The target was a PepSY domain-containing protein from Acinetobacter.

Target sequence: MKKLGMLLLMLSSATVIQAEITTESIQTADRQTVAIGDRLEDMQNRMQASPIKMTSYSIPEKGLPATLAVDYTYEIANMQYVITVVDDHVSKIKTENLDGLRK

Starting minibinder sequence: SPPRRLFEEYMLIVIARIMHLMEEYGYEFDPKLIERVKEIIKKGMDPNTSDEEHKKLLRELMEVAKRIVNESGIVYRVTVDFRQ

In silico complex, binder last:
Amino acid sequence: MKKLGMLLLMLSSATVIQAEITTESIQTADRQTVAIGDRLEDMQNRMQASPIKMTSYSIPEKGLPATLAVDYTYEIANMQYVITVVDDHVSKIKTENLDGLRK
Amino acid sequence: SPPRRLFEEYMLIVIARIMHLMEEYGYEFDPKLIERVKEIIKKGMDPNTSDEEHKKLLRELMEVAKRIVNESGIVYRVTVDFRQ
Repeated sequence: MKKLGMLLLMLSSATVIQAEITTESIQTADRQTVAIGDRLEDMQNRMQASPIKMTSYSIPEKGLPATLAVDYTYEIANMQYVITVVDDHVSKIKTENLDGLRK
Repeated sequence: SPPRRLFEEYMLIVIARIMHLMEEYGYEFDPKLIERVKEIIKKGMDPNTSDEEHKKLLRELMEVAKRIVNESGIVYRVTVDFRQ
């Protein structure tokens, strides 16, 4: 029967709906903007929340010292934000809607 | 205060990385570097430390983290989960 095929299709569809989106800016709950290029301290002030986790990792650079990156993960309302900071500045912002399985 | 919170969060990442390098890789840090890390932490945890000093200490801690990665040559992902 095709129940296993339907389950896999449903899981695949849910994954596509919840895919992370890379963006250049986000608007916070207080209608402030966090954008690529912002200083870490400004980003922290504007998010007005504590991260739920932080991940530190190295980005190899050919012929140069490795670049240290820190991902700050936030969950605010139904959204997850992963904000990557390099050299005290926001370098990447990813968002994901967590509502795919609730509503 | 946001500068204090940001410093404390970053401090935990640096401590976790140092401990992991020692425990899993047997890495031996320069004692002078470890003493500098201890001094940065002591100053940052002082209840009287100002927001401007926390911003300065955070930058110092970020530089230490870069030096640790570059000197050890060990690429390792460190995660601190605050939900636990």

All structures and changes in binding described here were predicted by computation, and none was measured.

The first mutant, A65D, replaced an alanine in the binder's helix 3 that grazed target Leu68. It ranked level with the starting design, which remained the baseline. The aspartate lay more closely against Leu68, while binder Leu6 lost contact with target Glu41, a trade that apparently mattered little.

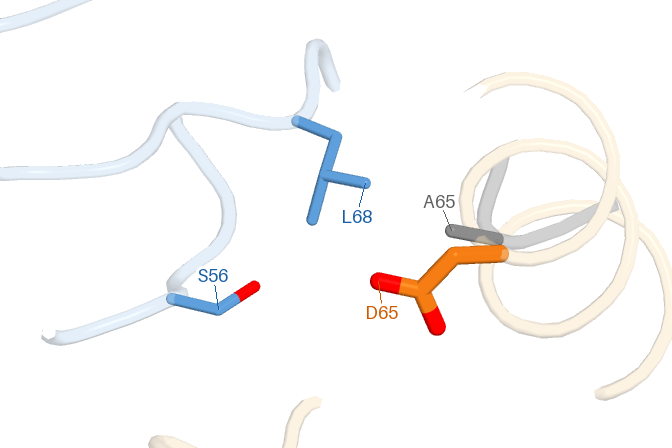
A65D is shown with target Ser56 and Leu68, with the old side chain gray, the new one orange and target residues blue. Here and below, any dashes link polar atoms that lie close in one sampled model; the description keeps to bonds found in a majority of the models.

L58Q changed a helix 3 leucine that made only faint contact with target Leu40. The mutant ranked far better and became the baseline. The glutamine hydrogen-bonded to target Gln44, binder Met62 met target Leu40, and binder Arg59 and Lys66 formed salt bridges with target Glu41 and Asp88, respectively. Although helix 1 lost some packing, a polar side chain may have seated helix 3 better against this partly polar surface.

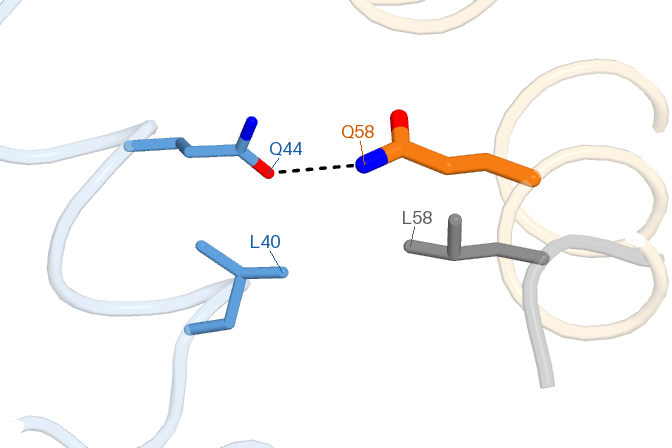
L58Q is shown with target Leu40 and Gln44.

In the binder's strand, T79N replaced a threonine that rested against target Lys53 and hydrogen-bonded to target Thr55. It underperformed in silico. Asparagine kept the hydrogen bond but shifted its packing from Lys53 to Thr55. Threonine's β-branched shape favors strands and probably suited this position better.

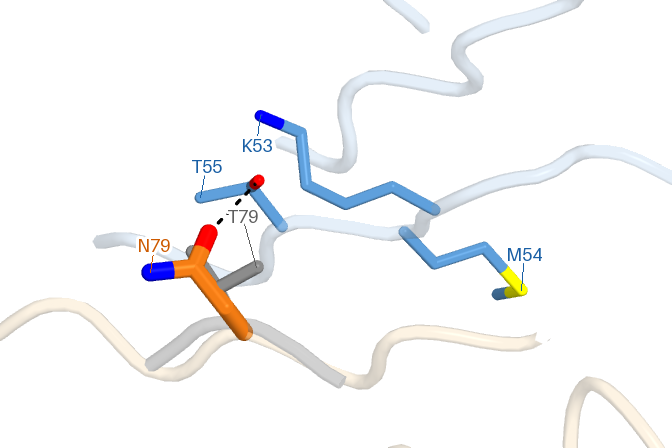
T79N appears beside target Lys53, Met54 and Thr55.

Y10D exchanged a helix 1 tyrosine that lay against target Met54. The result ranked far worse. Aspartate made a hydrogen bond to target Tyr72, but binder Met62 and Val69 lost contacts. The new bond probably could not make up for removing an aromatic ring and placing a charge near hydrophobic residues.

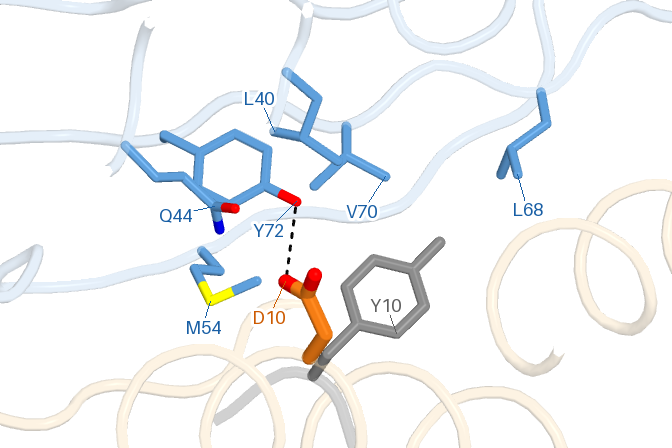
Y10D is drawn among target residues including Met54, Val70 and Tyr72.

Y76Q altered the binder loop just before the strand, where tyrosine lay along target Ser56, Tyr57 and Ser58 and hydrogen-bonded to both serines. This mutant underperformed by a wide margin in silico. Glutamine only skimmed that stretch, and the hydrogen bonds disappeared, including the backbone pairing with Ser58. The ring likely both covered the surface and positioned the loop.

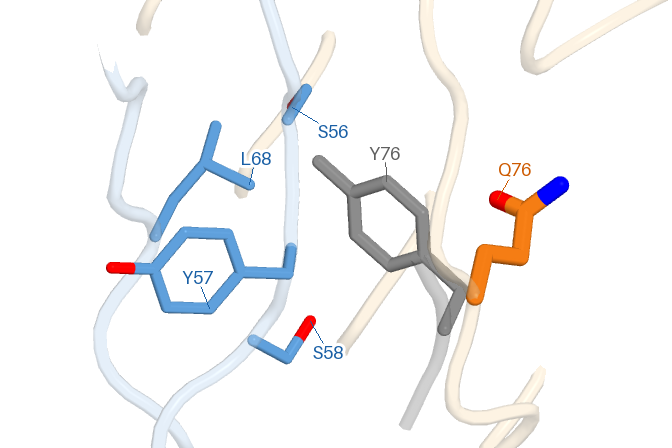
Y76Q is shown with target Ser56, Tyr57, Ser58 and Leu68.

In helix 1, E9Y replaced a glutamate that hydrogen-bonded to target Ser50 and touched target Pro51. It ranked far worse than the baseline. Tyrosine kept the proline contact and reached target Met54, but the Ser50 bond was lost, as were the helix 3 salt bridges to target Glu41 and Asp88. The bulky ring may have shifted the way the helices sat.

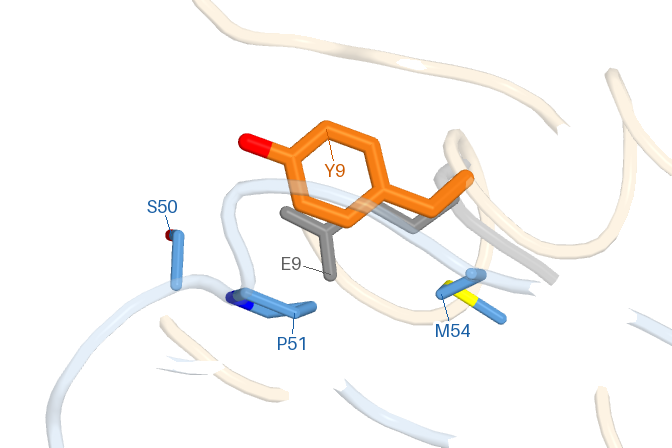
E9Y appears with target Ser50, Pro51 and Met54.

V78N changed a strand valine whose backbone paired with that of target Ser56. The mutant ranked worse. The pairing survived, although binder Gln58 and Arg59 lost their polar links to the target helix. Asparagine is more polar than valine and less inclined to form strands, so it may have supported this segment less well.

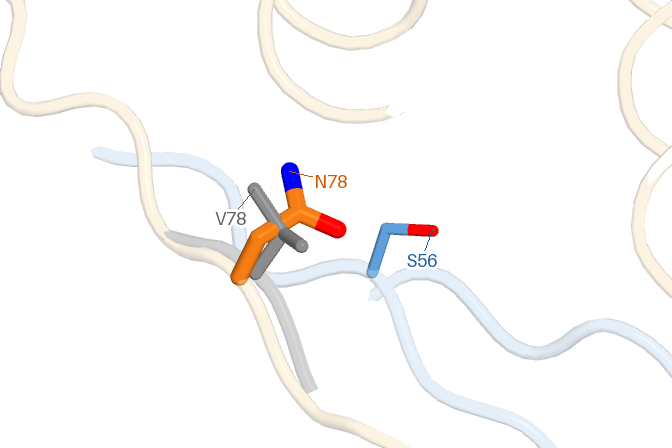
V78N is shown beside target Ser56.

Y76E put a glutamate in place of the loop tyrosine that spanned target Ser56 to Ser58. It underperformed the baseline in silico. Only a glancing contact with Ser56 remained at this position, though helix 1 gained contacts. As with glutamine, a flexible polar chain seemed a poor substitute for the ring.

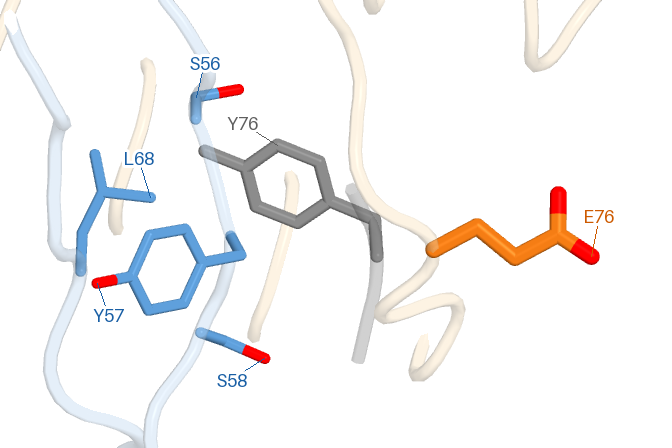
Y76E is drawn with target Ser56, Tyr57, Ser58 and Leu68.

I13L reshaped a helix 1 side chain that sat against target Met54 and Ser56. It outperformed the baseline in silico and was carried forward with L58Q. Leucine kept both contacts and added target Val70, suggesting that its branching fitted this hydrophobic patch better. The bond from binder Gln58 to target Gln44 and the salt bridge from binder Arg59 to target Glu41 both disappeared, so neither was essential to a good ranking.

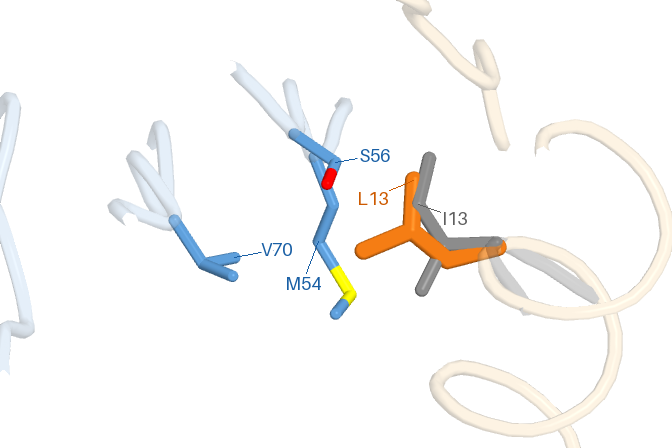
I13L appears with target Met54, Ser56 and Val70.

V80E introduced a charge at a strand valine that shared a backbone hydrogen bond with target Met54. The ranking was far worse. That bond persisted, and binder Phe82 lost contact with target Pro51, a small change for so large a drop. The cost may have come from placing a carboxylate beside the nonpolar methionine.

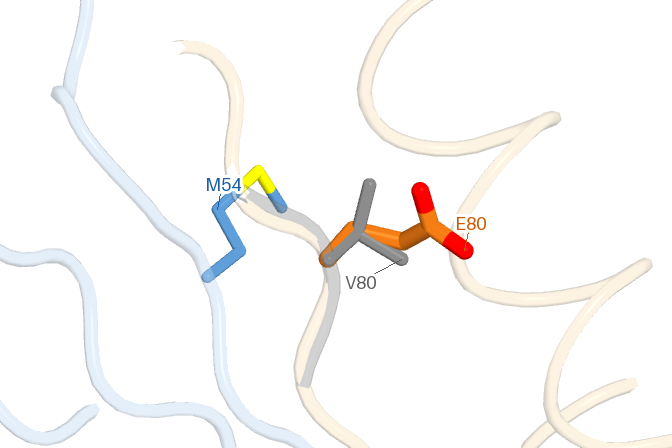
V80E is shown beside target Met54.

A65R placed a long, charged side chain where the helix 3 alanine lightly touched target Leu68. The mutant heavily underperformed in silico. Arginine hydrogen-bonded to target Ser56 and to the backbone of target Tyr57 and Ala69, but binder Ile74 and Tyr76 lost backbone bonds to target Ser58. Its bulk probably displaced the loop, which the smaller aspartate had not done in the starting design.

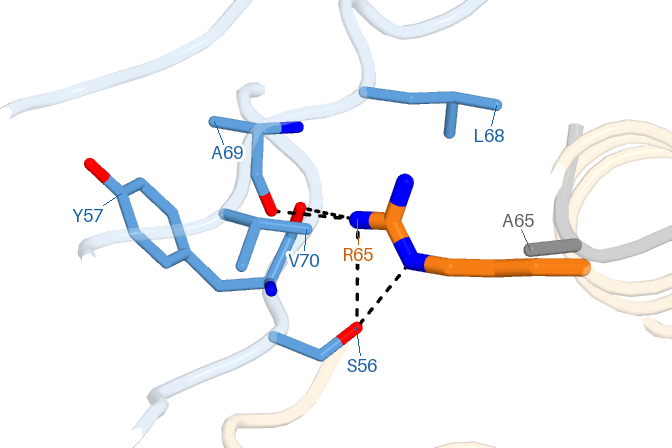
A65R is drawn among target Ser56, Tyr57, Leu68, Ala69 and Val70.

T79Q lengthened the strand residue that contacted target Lys53 and Thr55 and hydrogen-bonded to the latter. It ranked worse. Glutamine preserved all of these interactions, so they did not explain the result. Taken with T79N, it suggested a preference for threonine's branched shape.

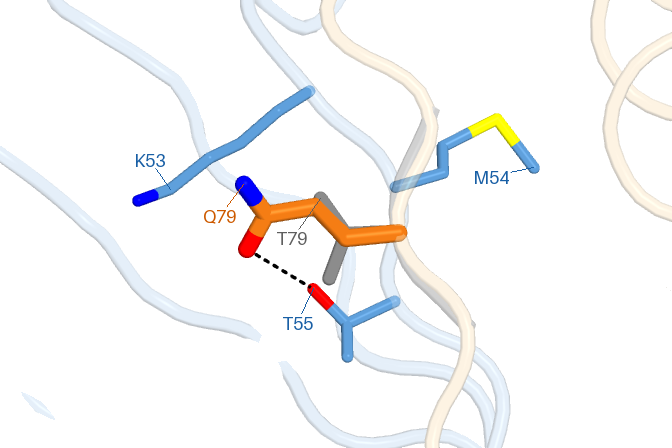
T79Q is shown with target Lys53, Met54 and Thr55.

Near the binder's C-terminus, R83Q neutralized an arginine that leaned on target Ile52. This mutant underperformed in silico. Glutamine held the same contact, leaving no clear structural cause. Weaker attraction to target Glu75, the arginine's salt-bridge partner in the starting design, was one possibility.

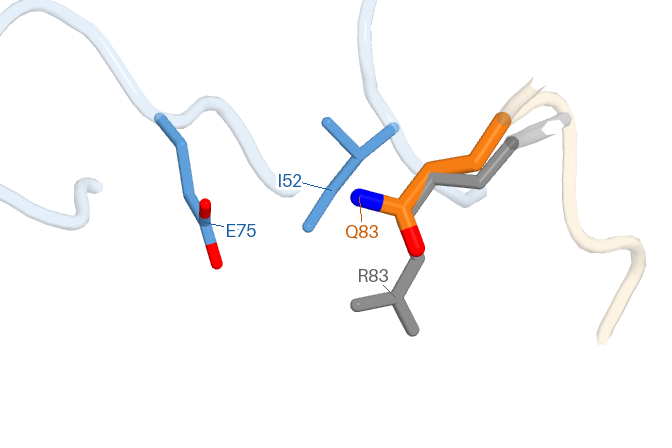
R83Q appears with target Ile52 and Glu75.

L13M swapped out the helix 1 leucine that touched target Met54, Ser56 and Val70. The mutant ranked far worse. Methionine retained the first two contacts but lost Val70. Isoleucine had also missed Val70 and ranked below leucine, so shape seemed to matter here beyond hydrophobicity alone.

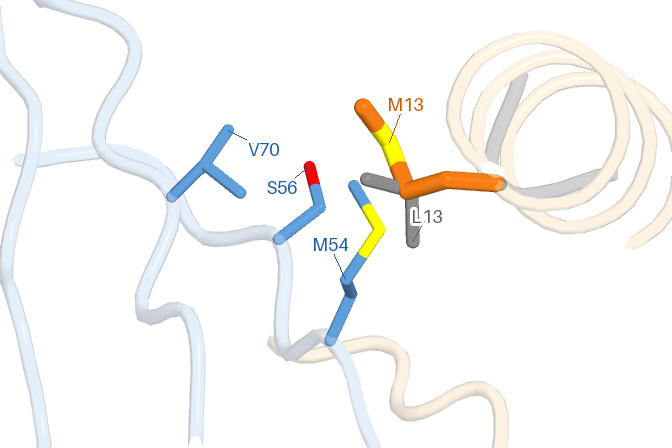
L13M is drawn with target Met54, Ser56 and Val70.

R17V shortened a helix 1 arginine that hydrogen-bonded to target Ser56. It ranked better, and the mutation joined the baseline. Valine scarcely reached Ser56, but binder Tyr76 regained its hydrogen bond to that serine and its contact with target Tyr57, while binder Arg77 formed a salt bridge with target Asp71. Removing the long side chain may have given the loop room to settle.

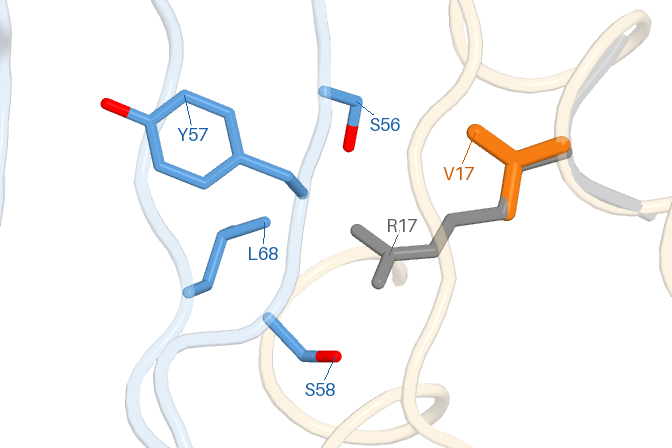
R17V is shown with target Ser56, Tyr57, Ser58 and Leu68.

L6R replaced a helix 1 leucine that rested against target Gln44. The ranking was essentially unchanged, and the baseline kept leucine. Arginine maintained the contact and hydrogen-bonded to target Asn45, while binder Ser1 picked up contacts with target Gln48 and Ser50. These polar additions may have been worth little more than the interactions with water they replaced.

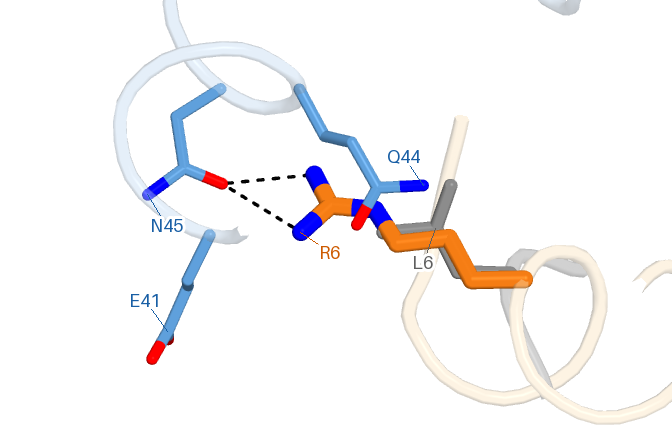
L6R appears with target Glu41, Gln44 and Asn45.

The best design overall combined L58Q, I13L and R17V. It ranked far better than the start, and its interface was predicted with confidence.

Final sequence: SPPRRLFEEYMLLVIAVIMHLMEEYGYEFDPKLIERVKEIIKKGMDPNTSDEEHKKLQRELMEVAKRIVNESGIVYRVTVDFRQ

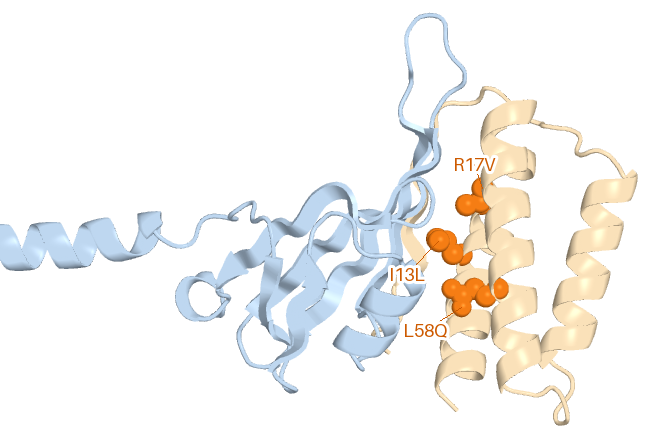
The final complex is shown with the target pale blue, the binder pale orange and the side chains that differ from the start as orange spheres.

The predictions favored a binder that paired with the target strand from Ile52 to Ser58, using the backbones of binder Tyr76, Val78, Val80 and Phe82. Along that binder segment, they preferred the aromatic ring at 76, β-branched residues at 78 to 80 and arginine at 83. In the binder's helices, they favored glutamate at 9, tyrosine at 10, leucine at 13 to reach target Val70, compact valine at 17 and polar glutamine at 58, even though Gln58 ended without a direct contact. Binder Met62, Lys66 and Val69 covered the surface around target Leu40, Leu68 and Asp88, but were never varied.

Binder position 6 tolerated arginine, and position 65 tolerated aspartate. The changes to avoid, according to the predictions, were bulky residues at 9 or 65, acidic ones at 10 or 80, methionine at 13 and flexible polar replacements at 76, 78 or 79. New hydrogen bonds alone did not reliably improve a design, and the better-ranked mutants kept the loop and strand paired with the target.